The target is a bacterial RNA-binding S4 domain-containing protein, or possibly one domain of it.

Target sequence: MSTAKPTAKATAAEKIEIRADPIELTQLLKFAGLFESGGEAKHAINNGAVTVNGAVETAARKKILHGDVISCAGQTLVVKSLSK

Starting antibody Fv, with heavy chain (HC) and light chain (LC) each numbered sequentially: VH: EVQLVESGGGLVQPGGSLRLSCAASGFTISEYIMHWVRQAPGKGLEWVAAILTLTGTTYYADSVKGRFTISADTSKNTAYLQMNSLRAEDTAVYYCSRPNSHGALAVWGQGTLVTVSS VL: DIQMTQSPSSLSASVGDRVTITCRASQDVIKFVAWYQQKPGKAPKLLIYSASNLQSGVPSRFSGSRSGTDFTLTISSLQPEDFATYYCQQYFPPPYTFGQGTKVEIK

Modelled complex:
Amino acid sequence: MSTAKPTAKATAAEKIEIRADPIELTQLLKFAGLFESGGEAKHAINNGAVTVNGAVETAARKKILHGDVISCAGQTLVVKSLSK
Amino acid sequence: EVQLVESGGGLVQPGGSLRLSCAASGFTISEYIMHWVRQAPGKGLEWVAAILTLTGTTYYADSVKGRFTISADTSKNTAYLQMNSLRAEDTAVYYCSRPNSHGALAVWGQGTLVTVSS
Amino acid sequence: DIQMTQSPSSLSASVGDRVTITCRASQDVIKFVAWYQQKPGKAPKLLIYSASNLQSGVPSRFSGSRSGTDFTLTISSLQPEDFATYYCQQYFPPPYTFGQGTKVEIK
């Protein structure tokens, strides 16, 4: 069974591995462990607390691709798709 | 091992300029959000600025917008704070800081003092 | 901007006392509150992150909790080395604002 898991290298920008892109922004944020629920993740996105590639993103279902850089709550995630 | 060292503080007249440096060792700044936090004598902590070094995105406190510029030079593993149009109320110890993996400020330099006085 | 209102501004306590410091966010910050300790002449030291997680190397007498927008730092049994000023900080959206601080004086 293949699962997308956060990398063990938490001292730098966290590289978050997903099975395949695209993934919706809310699901990515939950998977990365920033939020316990989709509702919390959506709240963060709607309040402008999340950036994608340096720009504030307010669309909870924004499609996230390999190489995208996400920031939220003082953290940076770099998305890596295992299918790419 | 992980260390931040601020430099460039000093005495400057109102309206003057000063550039602070934050030299990092034991890690590379390119994948971190780097922060500046200041503390006026006898006062509390005030967050000043941050840079998401990977994308170049910057954030500023309202008190410094338009006057201060945060930047990073990854080849020198150093963050900077360019301070222009300095005012007396900018007098403070300036710390740079780096977050832990959860976004809270875990690594701090020793601070550098900026005094703005005629 | 989100204000972090910290109380009390100062307190005095004896070694062994349970000390509680509170911080209220003016808006929802979810769990993204940190607590810092600062001793005179030194840089701040991170104690608690994500409202309740103990930073590595911090004694277990320190703990944090959240109820909505109310956040609490607790020192279960105050020690002489806990004389310091304590700050909360929200880091949910920028600007990443600090509380005004709480000075803890030990008798």

Every structure and binding outcome here is predicted by computation, not measured.

Trial 1 makes the replacements HC E31→R + LC F32→V, and predicted affinity falls far below that of the starting design. Originally, HC E31 in CDR-H1 rests on target A12 and forms a backbone hydrogen bond with target A13, while LC F32 in CDR-L1 lies against target F35 and A73. The variant has no reliable modelled placement, so the charge reversal and the lost ring both remain possible causes.

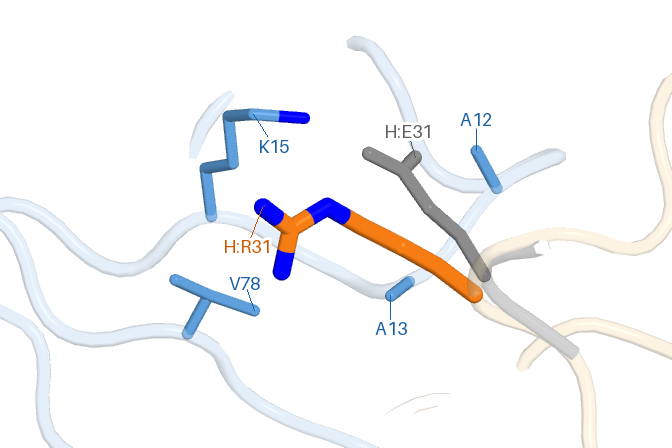
HC E31→R, overlaid on the earlier pose near target A12, A13, K15 and V78, with the old side chain gray, the new one orange and target residues blue. Here and below, any dashes link polar atoms that lie close in one sampled model; some don't hold up in repeat predictions, and the text doesn't count them.

Carrying LC D28→R + LC Y91→H, the binder in trial 2 is expected to attach much less firmly. In the working design, still the starting sequence, LC D28 touches and hydrogen-bonds to target H43 on a helix, and LC Y91 in CDR-L3 leans on target A73. Again no dependable pose emerges, leaving no new contacts to explain the decline.

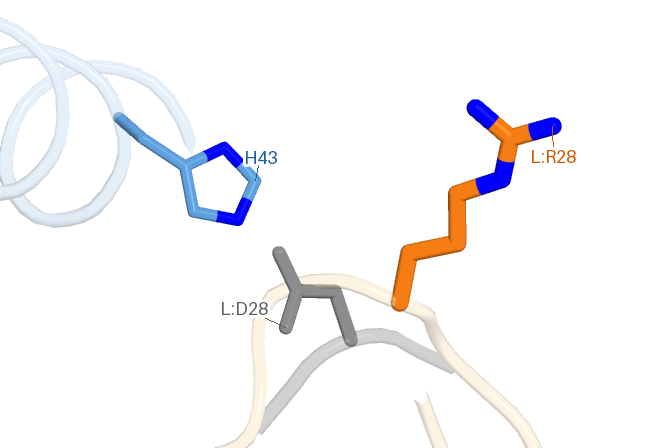
LC D28→R, overlaid on the earlier pose beside target H43.

Trial 3 introduces HC Y32→W, which matches the working design in predicted binding. The tyrosine in CDR-H1 covers target loop residues T11 and A12, whereas tryptophan keeps only A12. A larger ring seems to offer nothing here, so tyrosine stays.

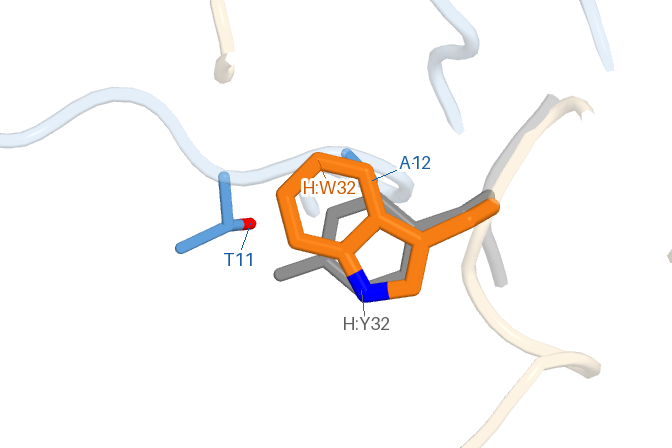
HC Y32→W beside target T11 and A12.

In trial 4, the HC P99→Y variant is modelled to bind less tightly than the working design. This CDR-H3 proline just grazes target G74, and tyrosine only brushes G74, Q75 and T76. Meanwhile, HC T57 loses its hydrogen bond to the target G54 backbone, and LC F92 leaves target H43. Proline restricts backbone motion, so removing it may unsettle the loop and its neighbors.

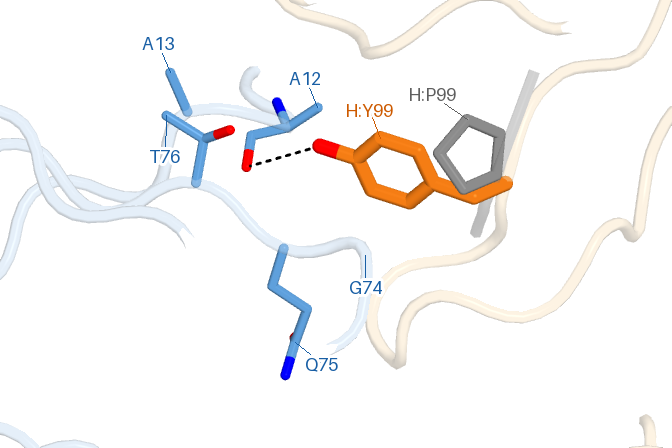
HC P99→Y near target G74, Q75 and T76.

Trial 5 tests HC T55→V, and predicted affinity improves. Both side chains sit against target N53, G54 and V69 from CDR-H2. Valine has threonine's shape with a methyl in place of the hydroxyl, which probably suits the nonpolar V69 better. Elsewhere, HC I33 gains target Q75, while HC L52 loses target T76 and LC F92 loses target H43. This variant becomes the working design.

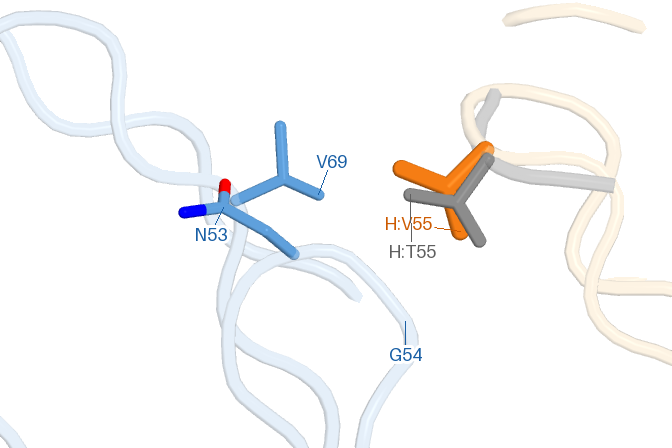
HC T55→V beside target N53, G54 and V69.

With HC P99→Q, the binder in trial 6 is predicted to hold the target far less firmly. Glutamine reaches target G74, which proline only skims, and hydrogen-bonds to its backbone. LC D28 and LC F92 also gain contact with target H43. However, HC E31, I33 and V55 lose their packing against target A13, Q75 and N53, respectively. As with tyrosine, the loop may need proline's shape more than an added contact.

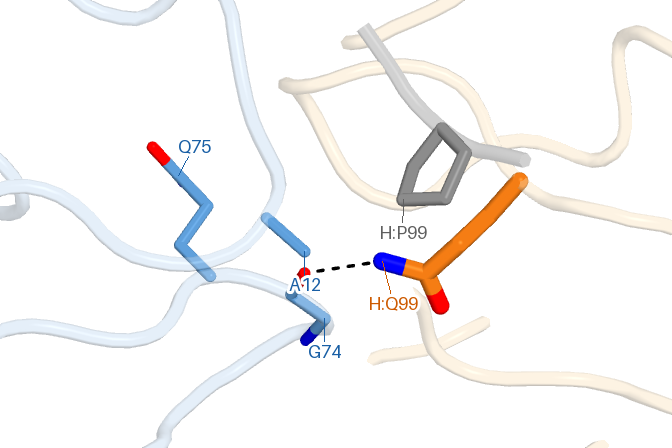
HC P99→Q near target A12, G74 and Q75.

Trial 7 brings HC L52→N + LC P93→L, a pair that outperforms the working design in computed binding. In CDR-H2, leucine merely rests against target S71, whereas asparagine hydrogen-bonds to S71 and T76, an amide being a natural partner for these strand hydroxyls. In CDR-L3, proline has no lasting contact, but leucine reaches target A49.

LC D28 and LC F92 also gain contact with target H43, while HC E31 and I33 lose their packing against target A13 and Q75. Either replacement could account for the gain, and both are carried forward.

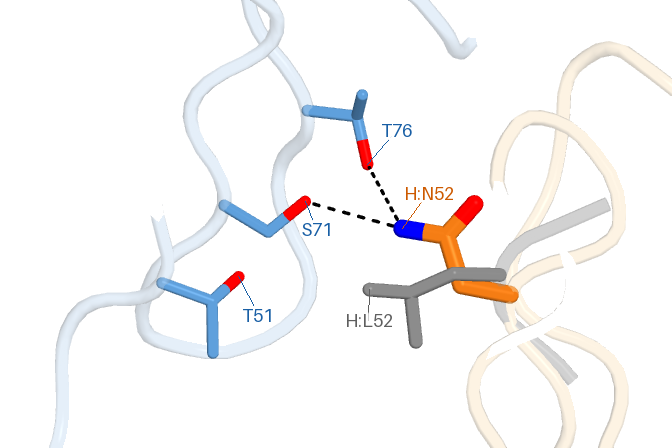
HC L52→N beside target T51, S71 and T76.

The variant in trial 8, HC Y32→E + LC F32→Y + LC L93→K, is predicted to bind more tightly than the working design. HC E32 trades tyrosine's packing on target T11 and A12, and its bond to the A10 backbone, for a hydrogen bond to T11. LC Y32 keeps the ring against target F35 and A73, and now also touches L34 and hydrogen-bonds to its backbone. LC K93 retains target A49 and bonds to the N47 backbone.

Both LC replacements add a polar tip while preserving packing, a plausible benefit, though none of the three is tested alone. Elsewhere, HC E31 regains packing against target A13, and LC F92 loses target N47. All three replacements enter the working design.

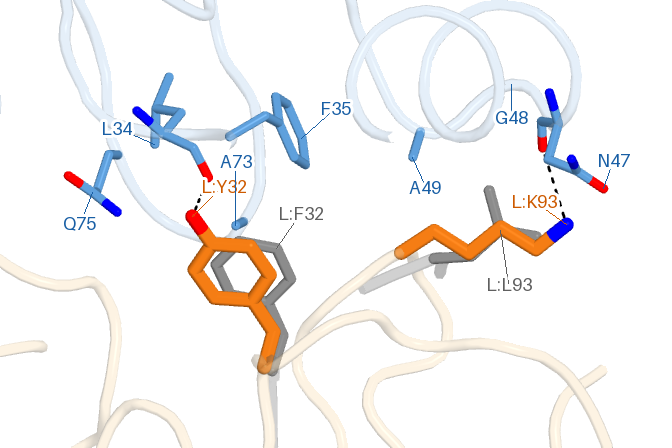
LC F32→Y + LC L93→K among target L34, F35, N47, A49 and A73.

Trial 9 combines HC E32→Y + HC S101→T + LC K93→P, and predicted affinity drops sharply. The restored tyrosine covers target T11 and A12 and bonds to the A10 and T11 backbone. At HC 101 in CDR-H3, threonine is as marginal to target T11 and Q75 as serine. Proline at LC 93 gives up the bond to target N47 and scarcely reaches A49. LC D28 also loses its bond to target H43, and LC Y32 cedes target F35 to LC F92. The weakened LC contacts may outweigh what tyrosine adds.

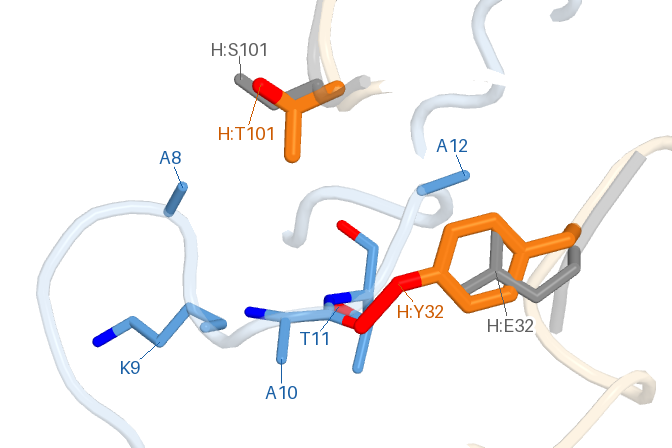
HC E32→Y + HC S101→T near target A10, T11 and A12.

Bearing HC P99→Q + HC G103→W + LC D28→A, the binder in trial 10 is expected to attach far more weakly. The original CDR-H3 proline and glycine lie lightly against the target around G74, and LC D28 engages target H43. The variant cannot be placed with confidence. Tryptophan may crowd the space glycine leaves, but HC P99→Q was already costly alone and could be enough.

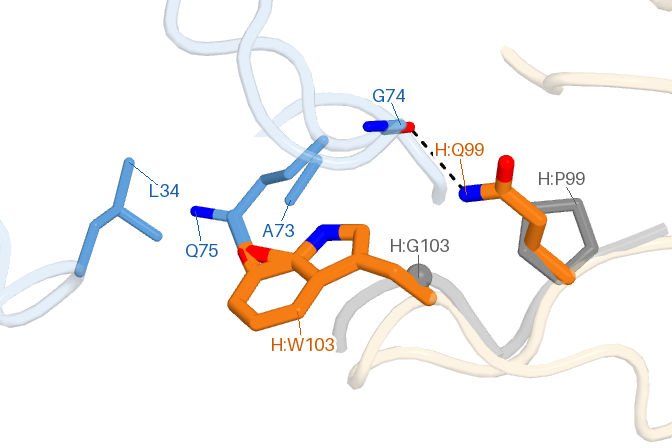
HC G103→W + HC P99→Q near target L34, A73, G74 and Q75.

Trial 11 presents LC Y91→N, which equals the working design in modelled binding. Tyrosine presses against target A73, while asparagine hydrogen-bonds to that residue's backbone. One interaction appears to compensate for the other, and tyrosine is retained.

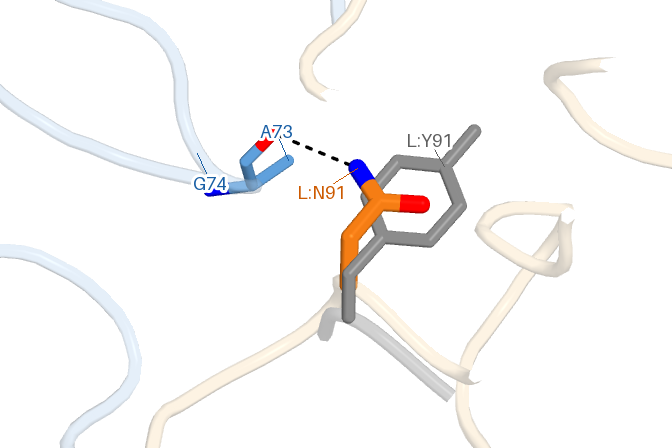
LC Y91→N beside target A73 and G74.

In trial 12, the HC L54→F + HC G103→H complex is predicted to be much less tight than the working design's. In CDR-H2, leucine contacts target V69, but phenylalanine meets A12, A13 and V78 instead. Histidine lies against target G74 and Q75 and bonds to the G74 backbone, where glycine hardly makes contact. The whole pose moves: the backbone bond of HC E31 slips from target A13 to A12, and HC N52 exchanges target S71 for the A12 backbone. The added bulk may displace the binder from a better fit.

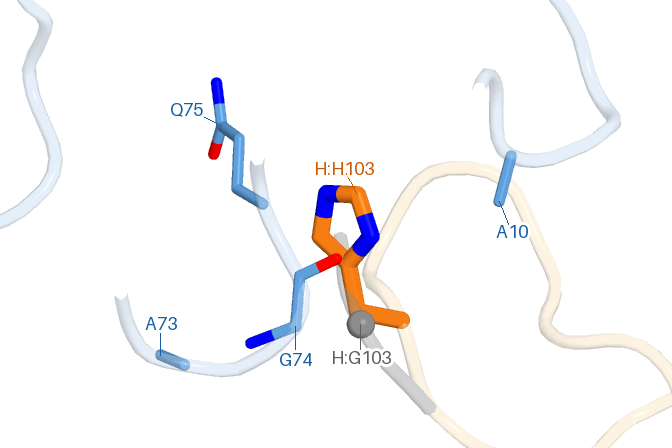
HC G103→H near target A10, A73, G74 and Q75.

Trial 13 applies HC I33→V + HC Y59→R, and computed affinity declines. Isoleucine in CDR-H1 sits against target G74, whereas the shorter valine only skims T76. In CDR-H2, tyrosine grazes target T51, and arginine does little more, brushing T51 and V56. Losing the G74 contact is a plausible cause, although the pair is not separated.

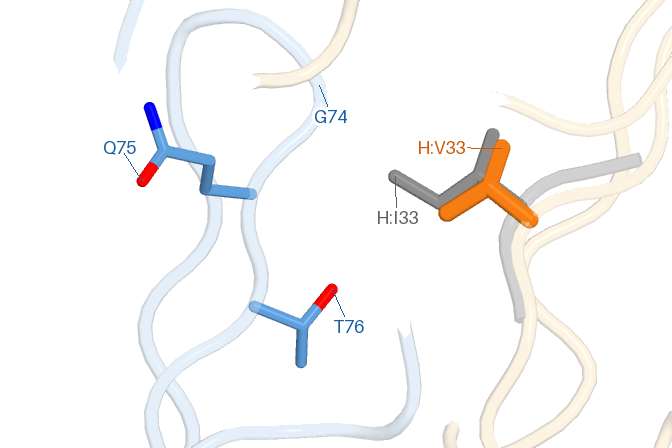
HC I33→V near target G74, Q75 and T76.

Given LC D28→Y, the binder in trial 14 is predicted to attach about as firmly as before. Both residues touch target H43 and hydrogen-bond to it through their own backbone, which suggests that the negative charge is dispensable. The working design keeps aspartate.

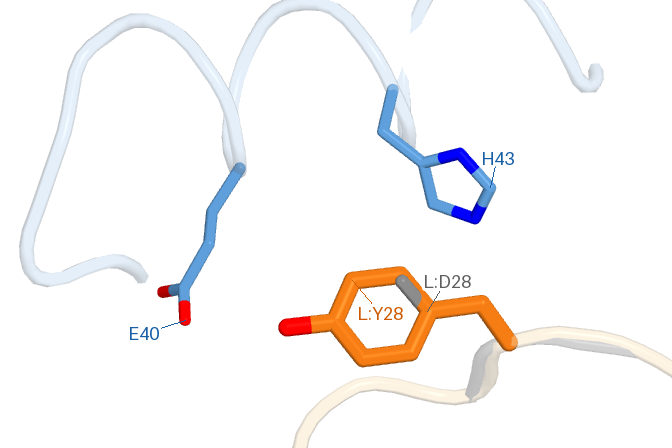
LC D28→Y beside target E40 and H43.

Trial 15 features HC Y59→F + HC S101→R + HC G103→D, which falls far short of the working design in predicted binding. Phenylalanine grazes target T51 as tyrosine does, and arginine brushes target E14 and Q75 instead of serine's T11 and Q75. Aspartate fills the space beside glycine's neighbors, target A73, G74 and Q75, and hydrogen-bonds to Q75. Yet the backbone bonds from HC H102 to target Q75 and from HC E31 to target A13 disappear. A side chain at HC 103 may again disturb established contacts, though it is never tested alone.

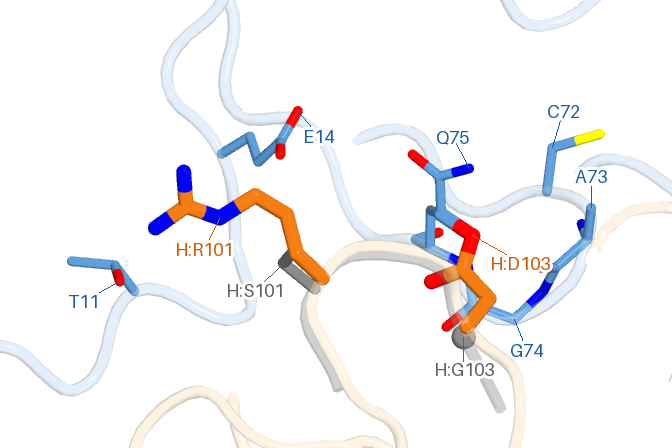
HC S101→R + HC G103→D near target E14, A73, G74 and Q75.

The variant in trial 16, HC E32→F + HC N100→L + LC Y91→A, is modelled to bind far less tightly. Phenylalanine covers target T11 and A12 but cannot make glutamate's hydrogen bond. Leucine in CDR-H3, like asparagine, remains peripheral near target T11. Alanine offers target A73 neither tyrosine's packing nor the bond seen with asparagine in trial 11. HC H102 also loses its bond to target Q75, and LC F92 leaves target H43. These losses may add up.

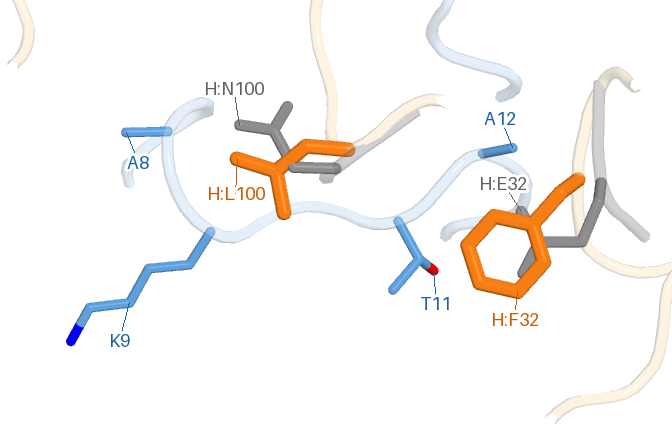
HC E32→F + HC N100→L near target K9, T11 and A12.

Trial 17 makes the replacement HC H102→G, and predicted affinity is essentially unchanged. This CDR-H3 position hydrogen-bonds to target Q75 through its backbone, which glycine does equally well. The ring seems to contribute little, but with no gain, histidine stays.

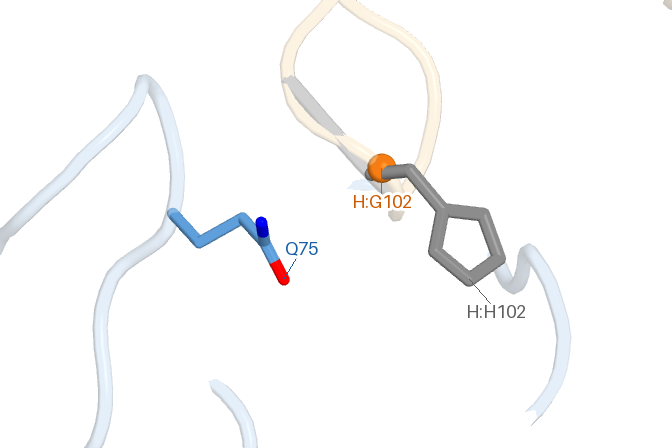
HC H102→G beside target Q75.

The best design overall is the one from trial 8, differing from the start by HC Y32→E + HC L52→N + HC T55→V + LC F32→Y + LC P93→K. It has a confidently modelled interface and is predicted to bind far better than the starting design.

Final sequence: VH: EVQLVESGGGLVQPGGSLRLSCAASGFTISEEIMHWVRQAPGKGLEWVAAINTLVGTTYYADSVKGRFTISADTSKNTAYLQMNSLRAEDTAVYYCSRPNSHGALAVWGQGTLVTVSS VL: DIQMTQSPSSLSASVGDRVTITCRASQDVIKYVAWYQQKPGKAPKLLIYSASNLQSGVPSRFSGSRSGTDFTLTISSLQPEDFATYYCQQYFKPPYTFGQGTKVEIK

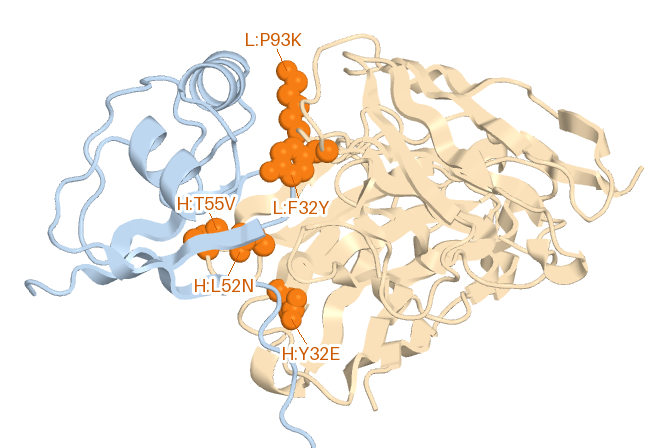
The whole final complex, with the target pale blue, the binder pale orange and the side chains that differ from the start as orange spheres.

Against this target, the predictions favor nonpolar side chains at HC 54 and 55 over target V69, with valine at HC 55 the only improvement isolated. Beside them, they favor asparagine at HC 52 for target S71 and T76, and threonine at HC 57 for the target G54 backbone. The preferred design also has glutamate at HC 32 for target T11, isoleucine at HC 33 for target G74, and backbone bonds from HC 31 and 102 to target A13 and Q75.

On the LC, I30 and F92 supply nonpolar surfaces for the helix around target H43. Tyrosine at LC 32 and lysine at LC 93 combine packing with bonds to the target backbone at L34 and N47. There is some latitude at LC 28, LC 91 and HC 102, where replacements that keep a contact are tolerated.

The predictions argue against replacing HC P99 and, less conclusively, against adding a side chain at HC G103, shortening HC I33 or shrinking the ring at LC 32. A new hydrogen bond seems to be of little use when it comes at the expense of the contacts already holding the pose.